Student: The target is a DUF3168 domain-containing protein from Phycisphaerales.

Target sequence: MSAVVVRLANAVAAALNSEPLAPGLVAVREYMPLFDLGKIGADAQVIVSPGGLVVTPVSRSHAHFDFSVEISVQRRVSHEDTDQIDAMFGLVERIEDRLRQKELDSMPEAQWIGSEHEPFMPVEHLERMSVFTAVMTITYRVRRQTG

Starting minibinder: MDELARARQAKRVAFSRFQAQAEHIVRRLGRFGPRELEGNLFGLEFLYERFQRKLKAFEEAAEEERRRR

In silico complex, binder last:
Amino acid sequence: MSAVVVRLANAVAAALNSEPLAPGLVAVREYMPLFDLGKIGADAQVIVSPGGLVVTPVSRSHAHFDFSVEISVQRRVSHEDTDQIDAMFGLVERIEDRLRQKELDSMPEAQWIGSEHEPFMPVEHLERMSVFTAVMTITYRVRRQTG
Amino acid sequence: MDELARARQAKRVAFSRFQAQAEHIVRRLGRFGPRELEGNLFGLEFLYERFQRKLKAFEEAAEEERRRR
């Protein structure tokens, strides 16, 4: 049986793939993604990676298990093509909307409790490498017995 | 306390991502083409800056927790 955070990353990727986010786009789970901007192509790339775990006791027999996953969204785009840049911001919003306050079909015991977006899109990625980069962190609470 | 613990973990994960990228670059040193090297270095810079933001957020959360005491 896979580790909980790995199952969560797989469940999130499956949720993102349950219907098209963009034509031909497939979210992929990776354990430790490398940010190689030279390999980002014309199709959007969405990578879901296991994040961390925080355990907080709430009683003698219960704890909160807060797992995070990281989602990176990258695509080769010209910094002068404002329509495509706007579309990438739209894709980031659609990813968050799909996950926010929704049950994961393959992991219904995971409850969405929050998301964090990078508020900054690296201008140098766009201007020097023609790559849009965004990263978000989604946190899920999985209730488990401690005992 | 949940907020401080989450900030600490976010900082740790961000550092781990930065470290993995740095190790990848070191392992491939001398085998990169120029564009490949440049892309990896921009990626490394992004991960470092992300770690710095998470570190600052953790430090602020820790300071706030101390004031509540």

The structures and binding outcomes here are all predictions, with no measurements behind them.

What does Q21R do to the binder?

Tutor: Gln21, in the binder's first helix, rests against the target's Phe35 and hydrogen-bonds to its backbone. The mutant ranks lower than the starting design. Arginine only grazes the target's Phe35 and Asp36, and the binder's His24 loses contact with the target's Leu34. Glutamine's shorter, neutral side chain probably suits this loop better.

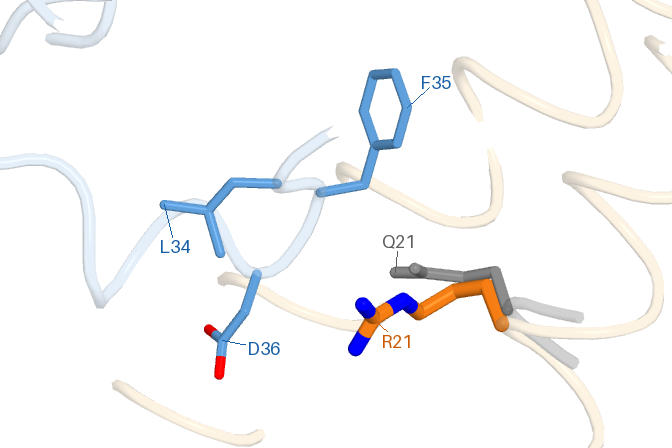
Q21R near the target's Leu34, Phe35 and Asp36, with the old side chain in gray, the new one in orange and target residues in blue. Dashes in these pictures mark polar contacts in a single prediction; the description keeps to bonds found in a majority of the models.

Student: What about E49R, in the second helix?

Tutor: Glu49 has no lasting contact with the target. Predicted binding is reduced. Arginine finds no partner either, and although the binder's Phe42 gains packing against the target's His125, the contacts don't explain the decline.

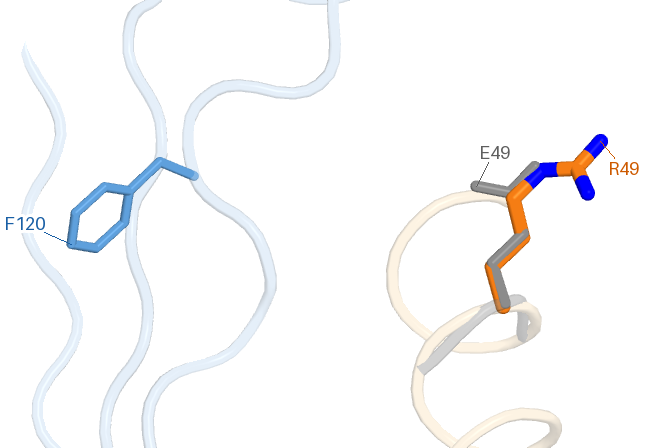
E49R with the target's Phe120.

Student: And R17E, in the first helix?

Tutor: Arg17 forms a salt bridge with the target's Glu70, hydrogen-bonds to the backbone of Pro50 and lies against Met32. The modelled interface deteriorates. Glutamate keeps none of these interactions and puts a negative charge beside Glu70, so attraction presumably becomes repulsion.

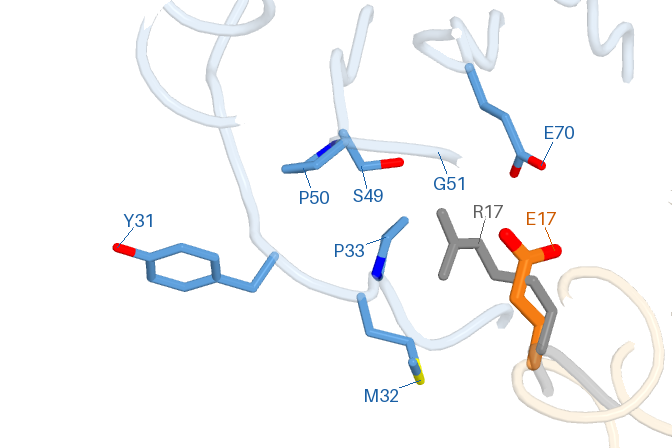
R17E among the target's Met32, Pro50 and Glu70.

Student: How does R6H fare?

Tutor: Arg6, early in the first helix, pairs with the target's Asp66 but also sits near its positively charged Arg141. The mutant is more likely to bind, by the model, and becomes the working design. Histidine hydrogen-bonds to Asp66 and packs against both it and Val54. Being mostly neutral, it may satisfy the acid without repelling Arg141.

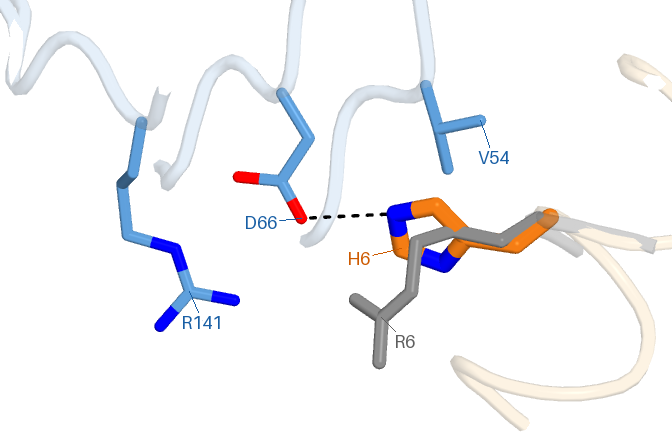
R6H beside the target's Val54, Asp66 and Arg141.

Student: With His6 in place, what does F42L do?

Tutor: Phe42, in the second helix, nestles against the target's Leu37, His125, Arg128 and Met129. The substitution is predicted to be advantageous, so the working design now carries R6H+F42L. Leucine still packs against Leu37, Arg128 and Met129, and its backbone hydrogen-bonds to His125. The binder's Phe46 also reaches the target's Glu118. A smaller hydrophobic side chain may let this helix settle more comfortably.

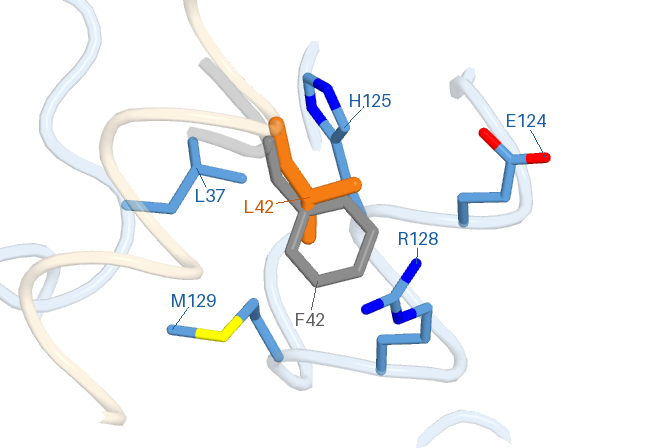
F42L among the target's Leu37, His125, Arg128 and Met129.

Student: What happens with K54P?

Tutor: Lys54, further along the second helix, makes salt bridges with the target's Glu116 and Glu118. The mutant ranks far below the working design. Proline engages neither acid, and the binder's Phe46 and Arg50 lose Glu118 too, despite some new packing elsewhere. Proline lacks the backbone NH that a helix needs, so distortion probably compounds the loss of charge.

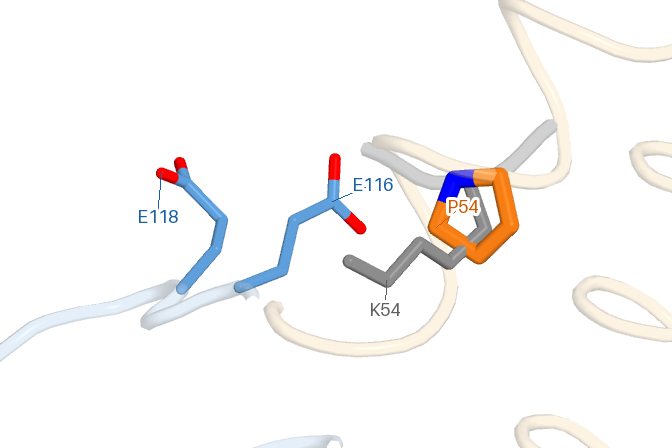
K54P opposite the target's Glu116 and Glu118.

Student: And L42P?

Tutor: Leu42 sits against the target's Leu37, Arg128 and Met129. Predicted binding is sharply reduced. Proline keeps Leu37, Met129 and the backbone bond to His125, but loses Arg128. The binder's Glu38 also loses its salt bridge to Arg128, and its Arg35 leaves Met129, which suggests that proline disturbs this stretch of helix.

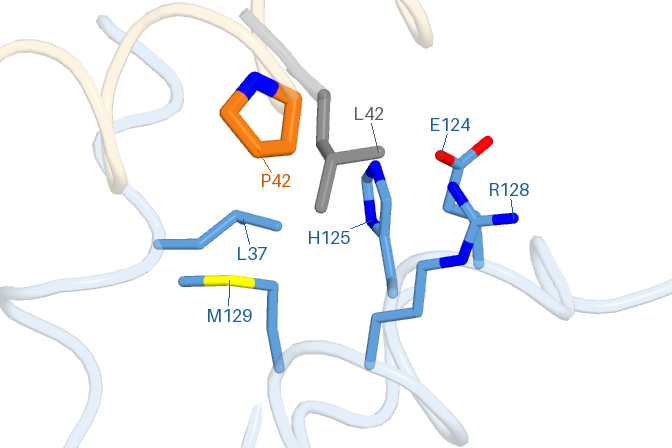
L42P with the target's Leu37, His125, Arg128 and Met129.

Student: What does H6Y change?

Tutor: His6 touches the target's Val54 and hydrogen-bonds to Asp66. By the model, the mutant is less likely to bind. Tyrosine makes the same contacts, so the local interactions offer no clear explanation. The binder's distant Phe46 loses the target's Glu118, perhaps because the larger ring shifts the binder a little.

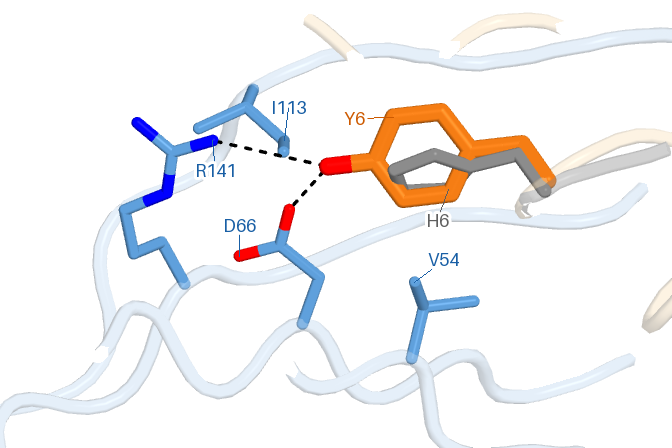
H6Y near the target's Val54, Asp66 and Arg141.

Student: How about L42K?

Tutor: Leu42 supplies a nonpolar surface to the target's Leu37, Met129 and Arg128. This mutant ranks lower. Lysine keeps the first two and gains a salt bridge with the target's Glu124, but brings its charge close to Arg128. That repulsion, along with the lost packing, probably outweighs the new pair.

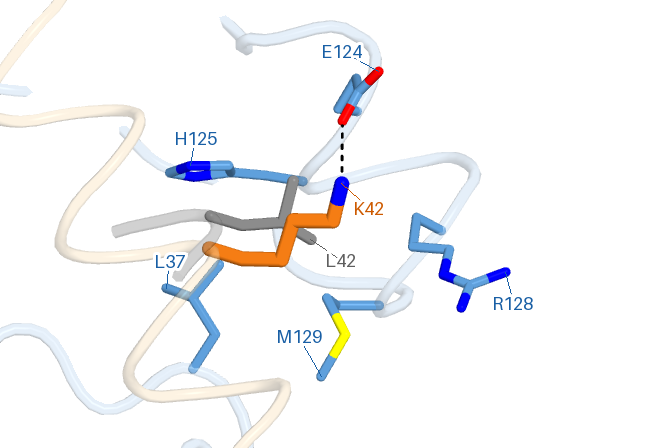
L42K beside the target's Leu37, Glu124, Arg128 and Met129.

Student: What is the effect of E45G?

Tutor: Glu45, in the second helix, lies near the target's Glu124, a potentially repulsive arrangement. The substitution is predicted to be damaging. Glycine removes the like charge but makes no stable contact, and the binder's Phe46 slips off the target's Glu118. Glycine's flexibility may cost the helix more than the charge relief gains.

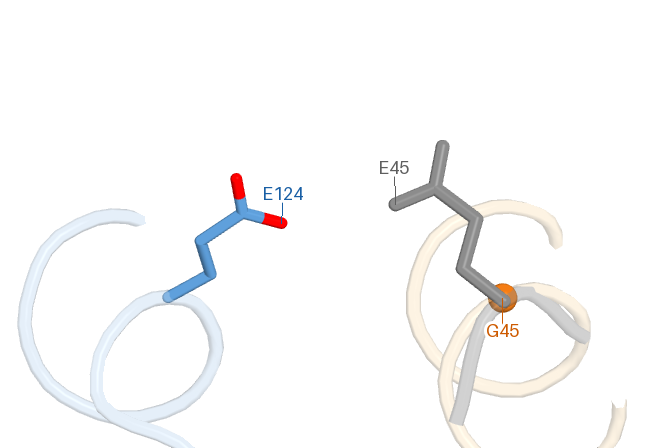
E45G with the target's Glu124.

Student: And L42N?

Tutor: Leu42 fills the space by the target's Leu37, Arg128 and Met129. The modelled interface deteriorates with asparagine there. It still touches Leu37 and Met129 and hydrogen-bonds to Arg128, whose salt bridge switches from the binder's Glu38 to its Glu45. Considering phenylalanine, proline and lysine as well, the site seems to prefer a medium-sized, hydrophobic residue that sits well in a helix.

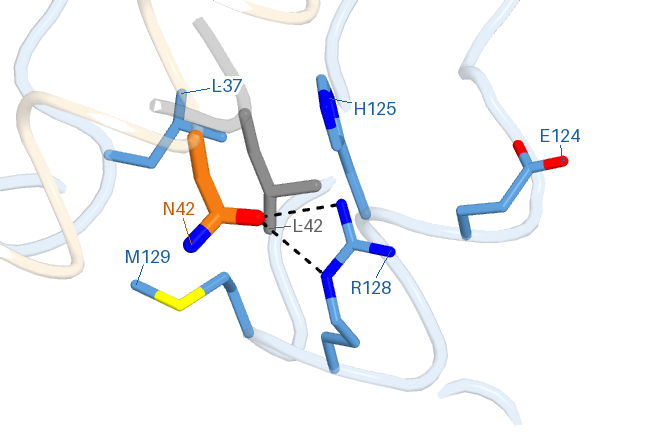
L42N among the target's Leu37, Arg128 and Met129.

Student: What does G39T do?

Tutor: Gly39, in the second helix, only brushes the target's Phe35, Leu37, Gly38 and Met129. Predicted binding is reduced. Threonine hydrogen-bonds to the target's Asp36 and packs against Leu37, Gly38 and Met129, but the binder's Arg35 and Glu38 both lose Met129. A side chain here may act as a wedge where the two proteins come close.

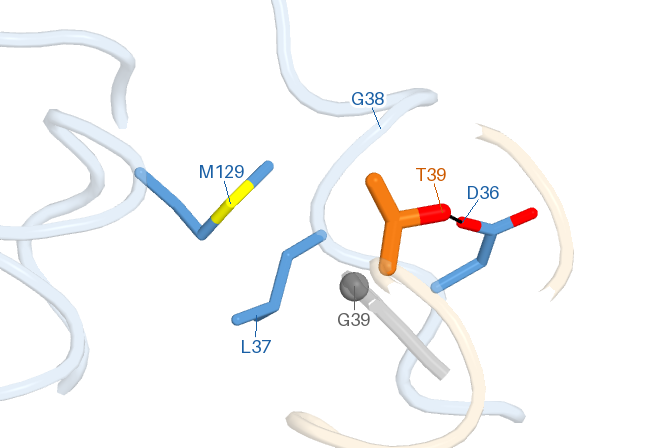
G39T against the target's Asp36, Leu37, Gly38 and Met129.

Student: How does F46L compare?

Tutor: Phe46, midway along the second helix, spans the target's Phe35, Glu118, Pro122, His125 and Val135. The mutant falls in the ranking. Leucine reaches only Phe35 and His125. This broad patch appears to need the aromatic ring, so the same exchange can have opposite effects at binder positions 42 and 46.

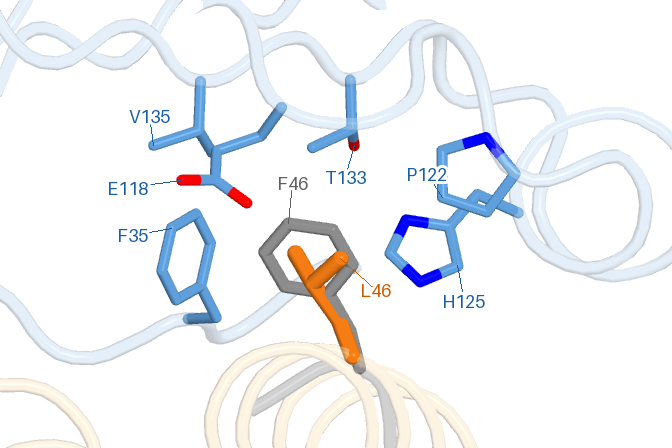
F46L with the target's Phe35, Glu118, Pro122, His125 and Val135.

Student: What about E36M?

Tutor: The binder's Glu36, near the start of the second helix, sits close to the like-charged Asp36 of the target. The model makes this mutant less likely to bind. Methionine removes that pairing and packs against the target's Gly38 and Lys39. Both changes look helpful, so the contacts leave the result unexplained.

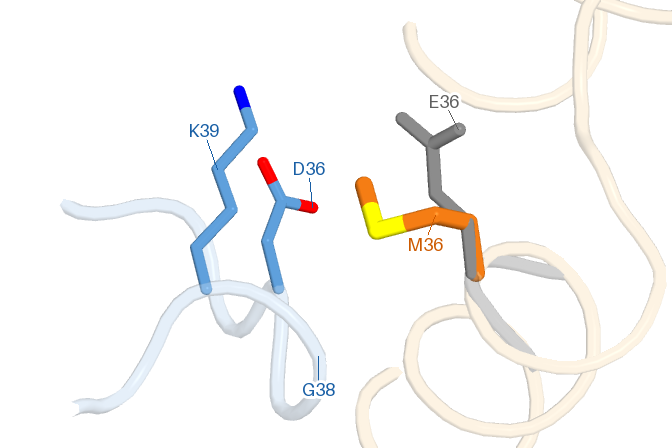
E36M near the target's Asp36, Gly38 and Lys39.

Student: And R50F?

Tutor: Arg50, in the second helix, forms salt bridges with the target's Glu70 and Glu118. The modelled interface deteriorates badly. Phenylalanine lies against Glu118 but cannot balance either charge, and the binder's Phe46 and Arg53 lose packing on the target's Glu118 and Pro119, respectively. Extra packing from the first helix evidently fails to compensate; this acidic patch seems to need a positive partner.

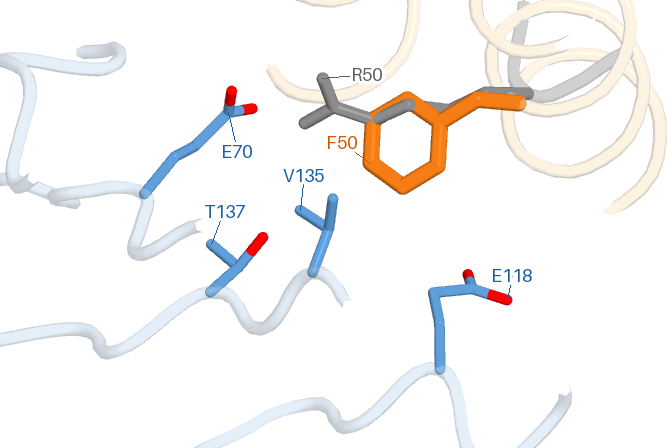
R50F beside the target's Glu70, Glu118, Val135 and Thr137.

Student: What happens with R17A?

Tutor: In the working design, Arg17 holds the target's Glu70 and the backbone of Pro50. The substitution is predicted to be very damaging. Alanine is too short to reach either. Since glutamate also ranks below arginine, the likely common cause is the loss of a long, positive hydrogen-bond donor.

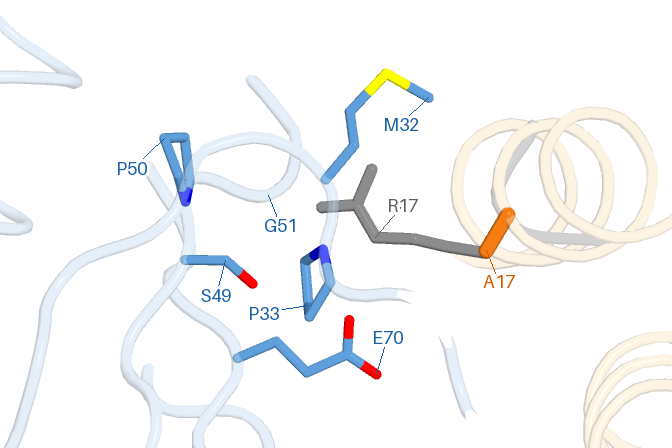
R17A with the target's Met32, Pro50 and Glu70.

Student: How does E36D fare?

Tutor: The binder's Glu36 has the target's Asp36 as a like-charged neighbor. The mutant ranks lower. The new aspartate remains near that same acid and gains nothing. Aspartate is generally less suited to helices, but with methionine also ranking lower, the preference for glutamate has no clear explanation in the contacts.

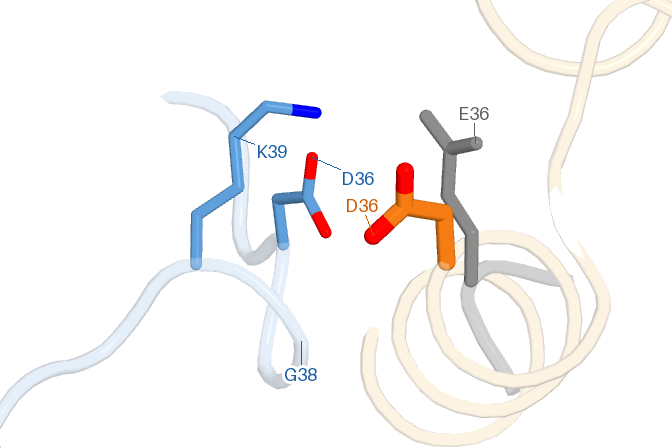
E36D near the target's Asp36, Gly38 and Lys39.

Student: What does R35H do?

Tutor: Arg35, at the start of the second helix, leans on the target's Met129 and lies near its positive Arg76. Predicted binding is essentially unchanged, and the working design keeps arginine. Histidine retains the Met129 contact without the like-charge pairing, suggesting that charge matters little here.

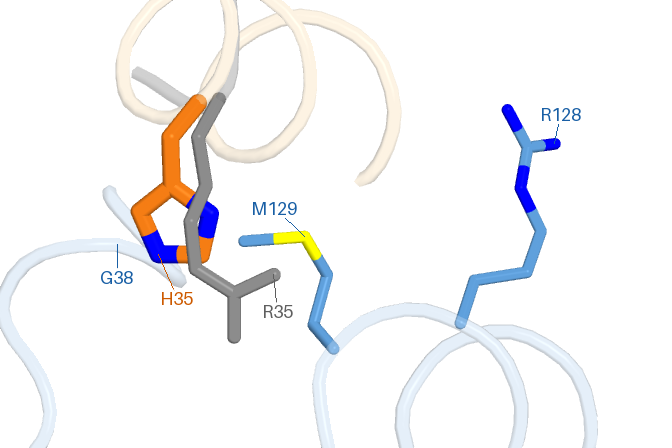
R35H with the target's Gly38, Arg128 and Met129.

Student: And G39Y?

Tutor: Gly39 makes only glancing contact with the target around Leu37 and Met129. With tyrosine, the binder is less likely to bind, by the model. The ring packs against the target's Phe35, Asp36, Leu37, Ile40, Met129 and Val131, and its hydroxyl can account for a new hydrogen bond to Gln74. However, the binder's Asn40 loses its hydrogen bond and packing with the target's Asp36. As with threonine, added bulk seems to displace the neighbors' interactions.

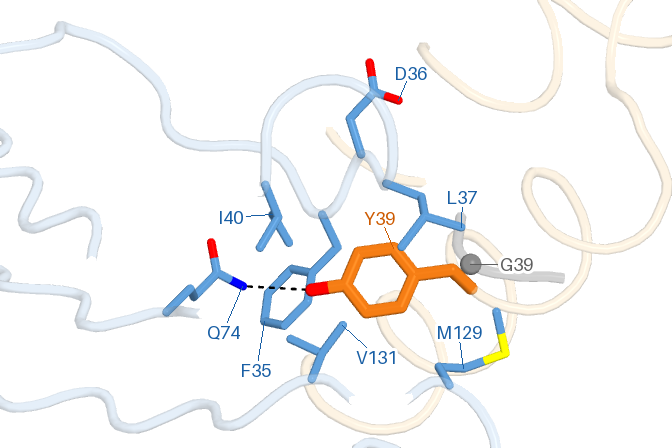
G39Y among the target's Phe35, Asp36, Leu37, Ile40, Gln74, Met129 and Val131.

Student: Which design is best overall?

Tutor: The one carrying R6H+F42L, which ranks far higher than the starting design and has a confidently predicted interface.

Its sequence: MDELAHARQAKRVAFSRFQAQAEHIVRRLGRFGPRELEGNLLGLEFLYERFQRKLKAFEEAAEEERRRR

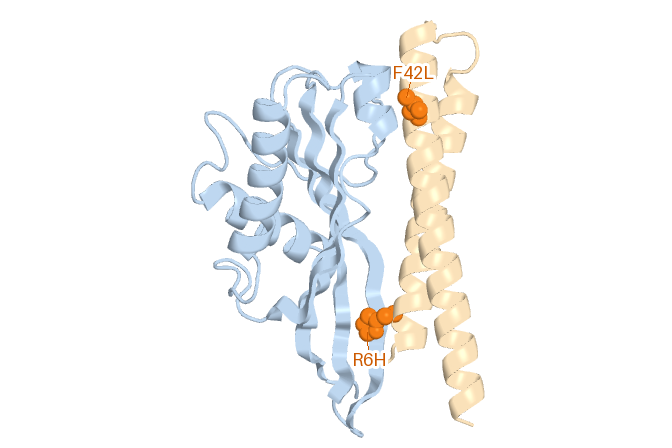
The final complex, with the target in pale blue, the binder in pale orange and the side chains of His6 and Leu42 as orange spheres.

Student: So what does this target want from a binder?

Tutor: The predictions favor long, positive side chains facing the target's Glu70, Glu116 and Glu118. The binder's Arg17 and Arg50 appear central, supported by Arg53 and Lys54, although Arg53 is untested and the proline substitution at 54 cannot separate charge from helix shape.

For packing, they favor an aromatic ring at binder position 46, across the target's Phe35, Pro122 and Val135, and leucine at 42, against Leu37, Arg128 and Met129. On the first helix, they prefer histidine at 6 for the target's Asp66 and glutamine at 21 for the backbone of Phe35. Binder position 35 accepts arginine or histidine.

They disfavor proline or glycine substitutions within the second helix, polar or charged residues at 42, and added bulk where the binder has Gly39. They also favor keeping the binder's Glu36, Glu45 and Glu49, even though these make no obviously helpful contacts. Adding contacts or removing a like charge does not by itself improve predicted binding, particularly when neighboring interactions are lost.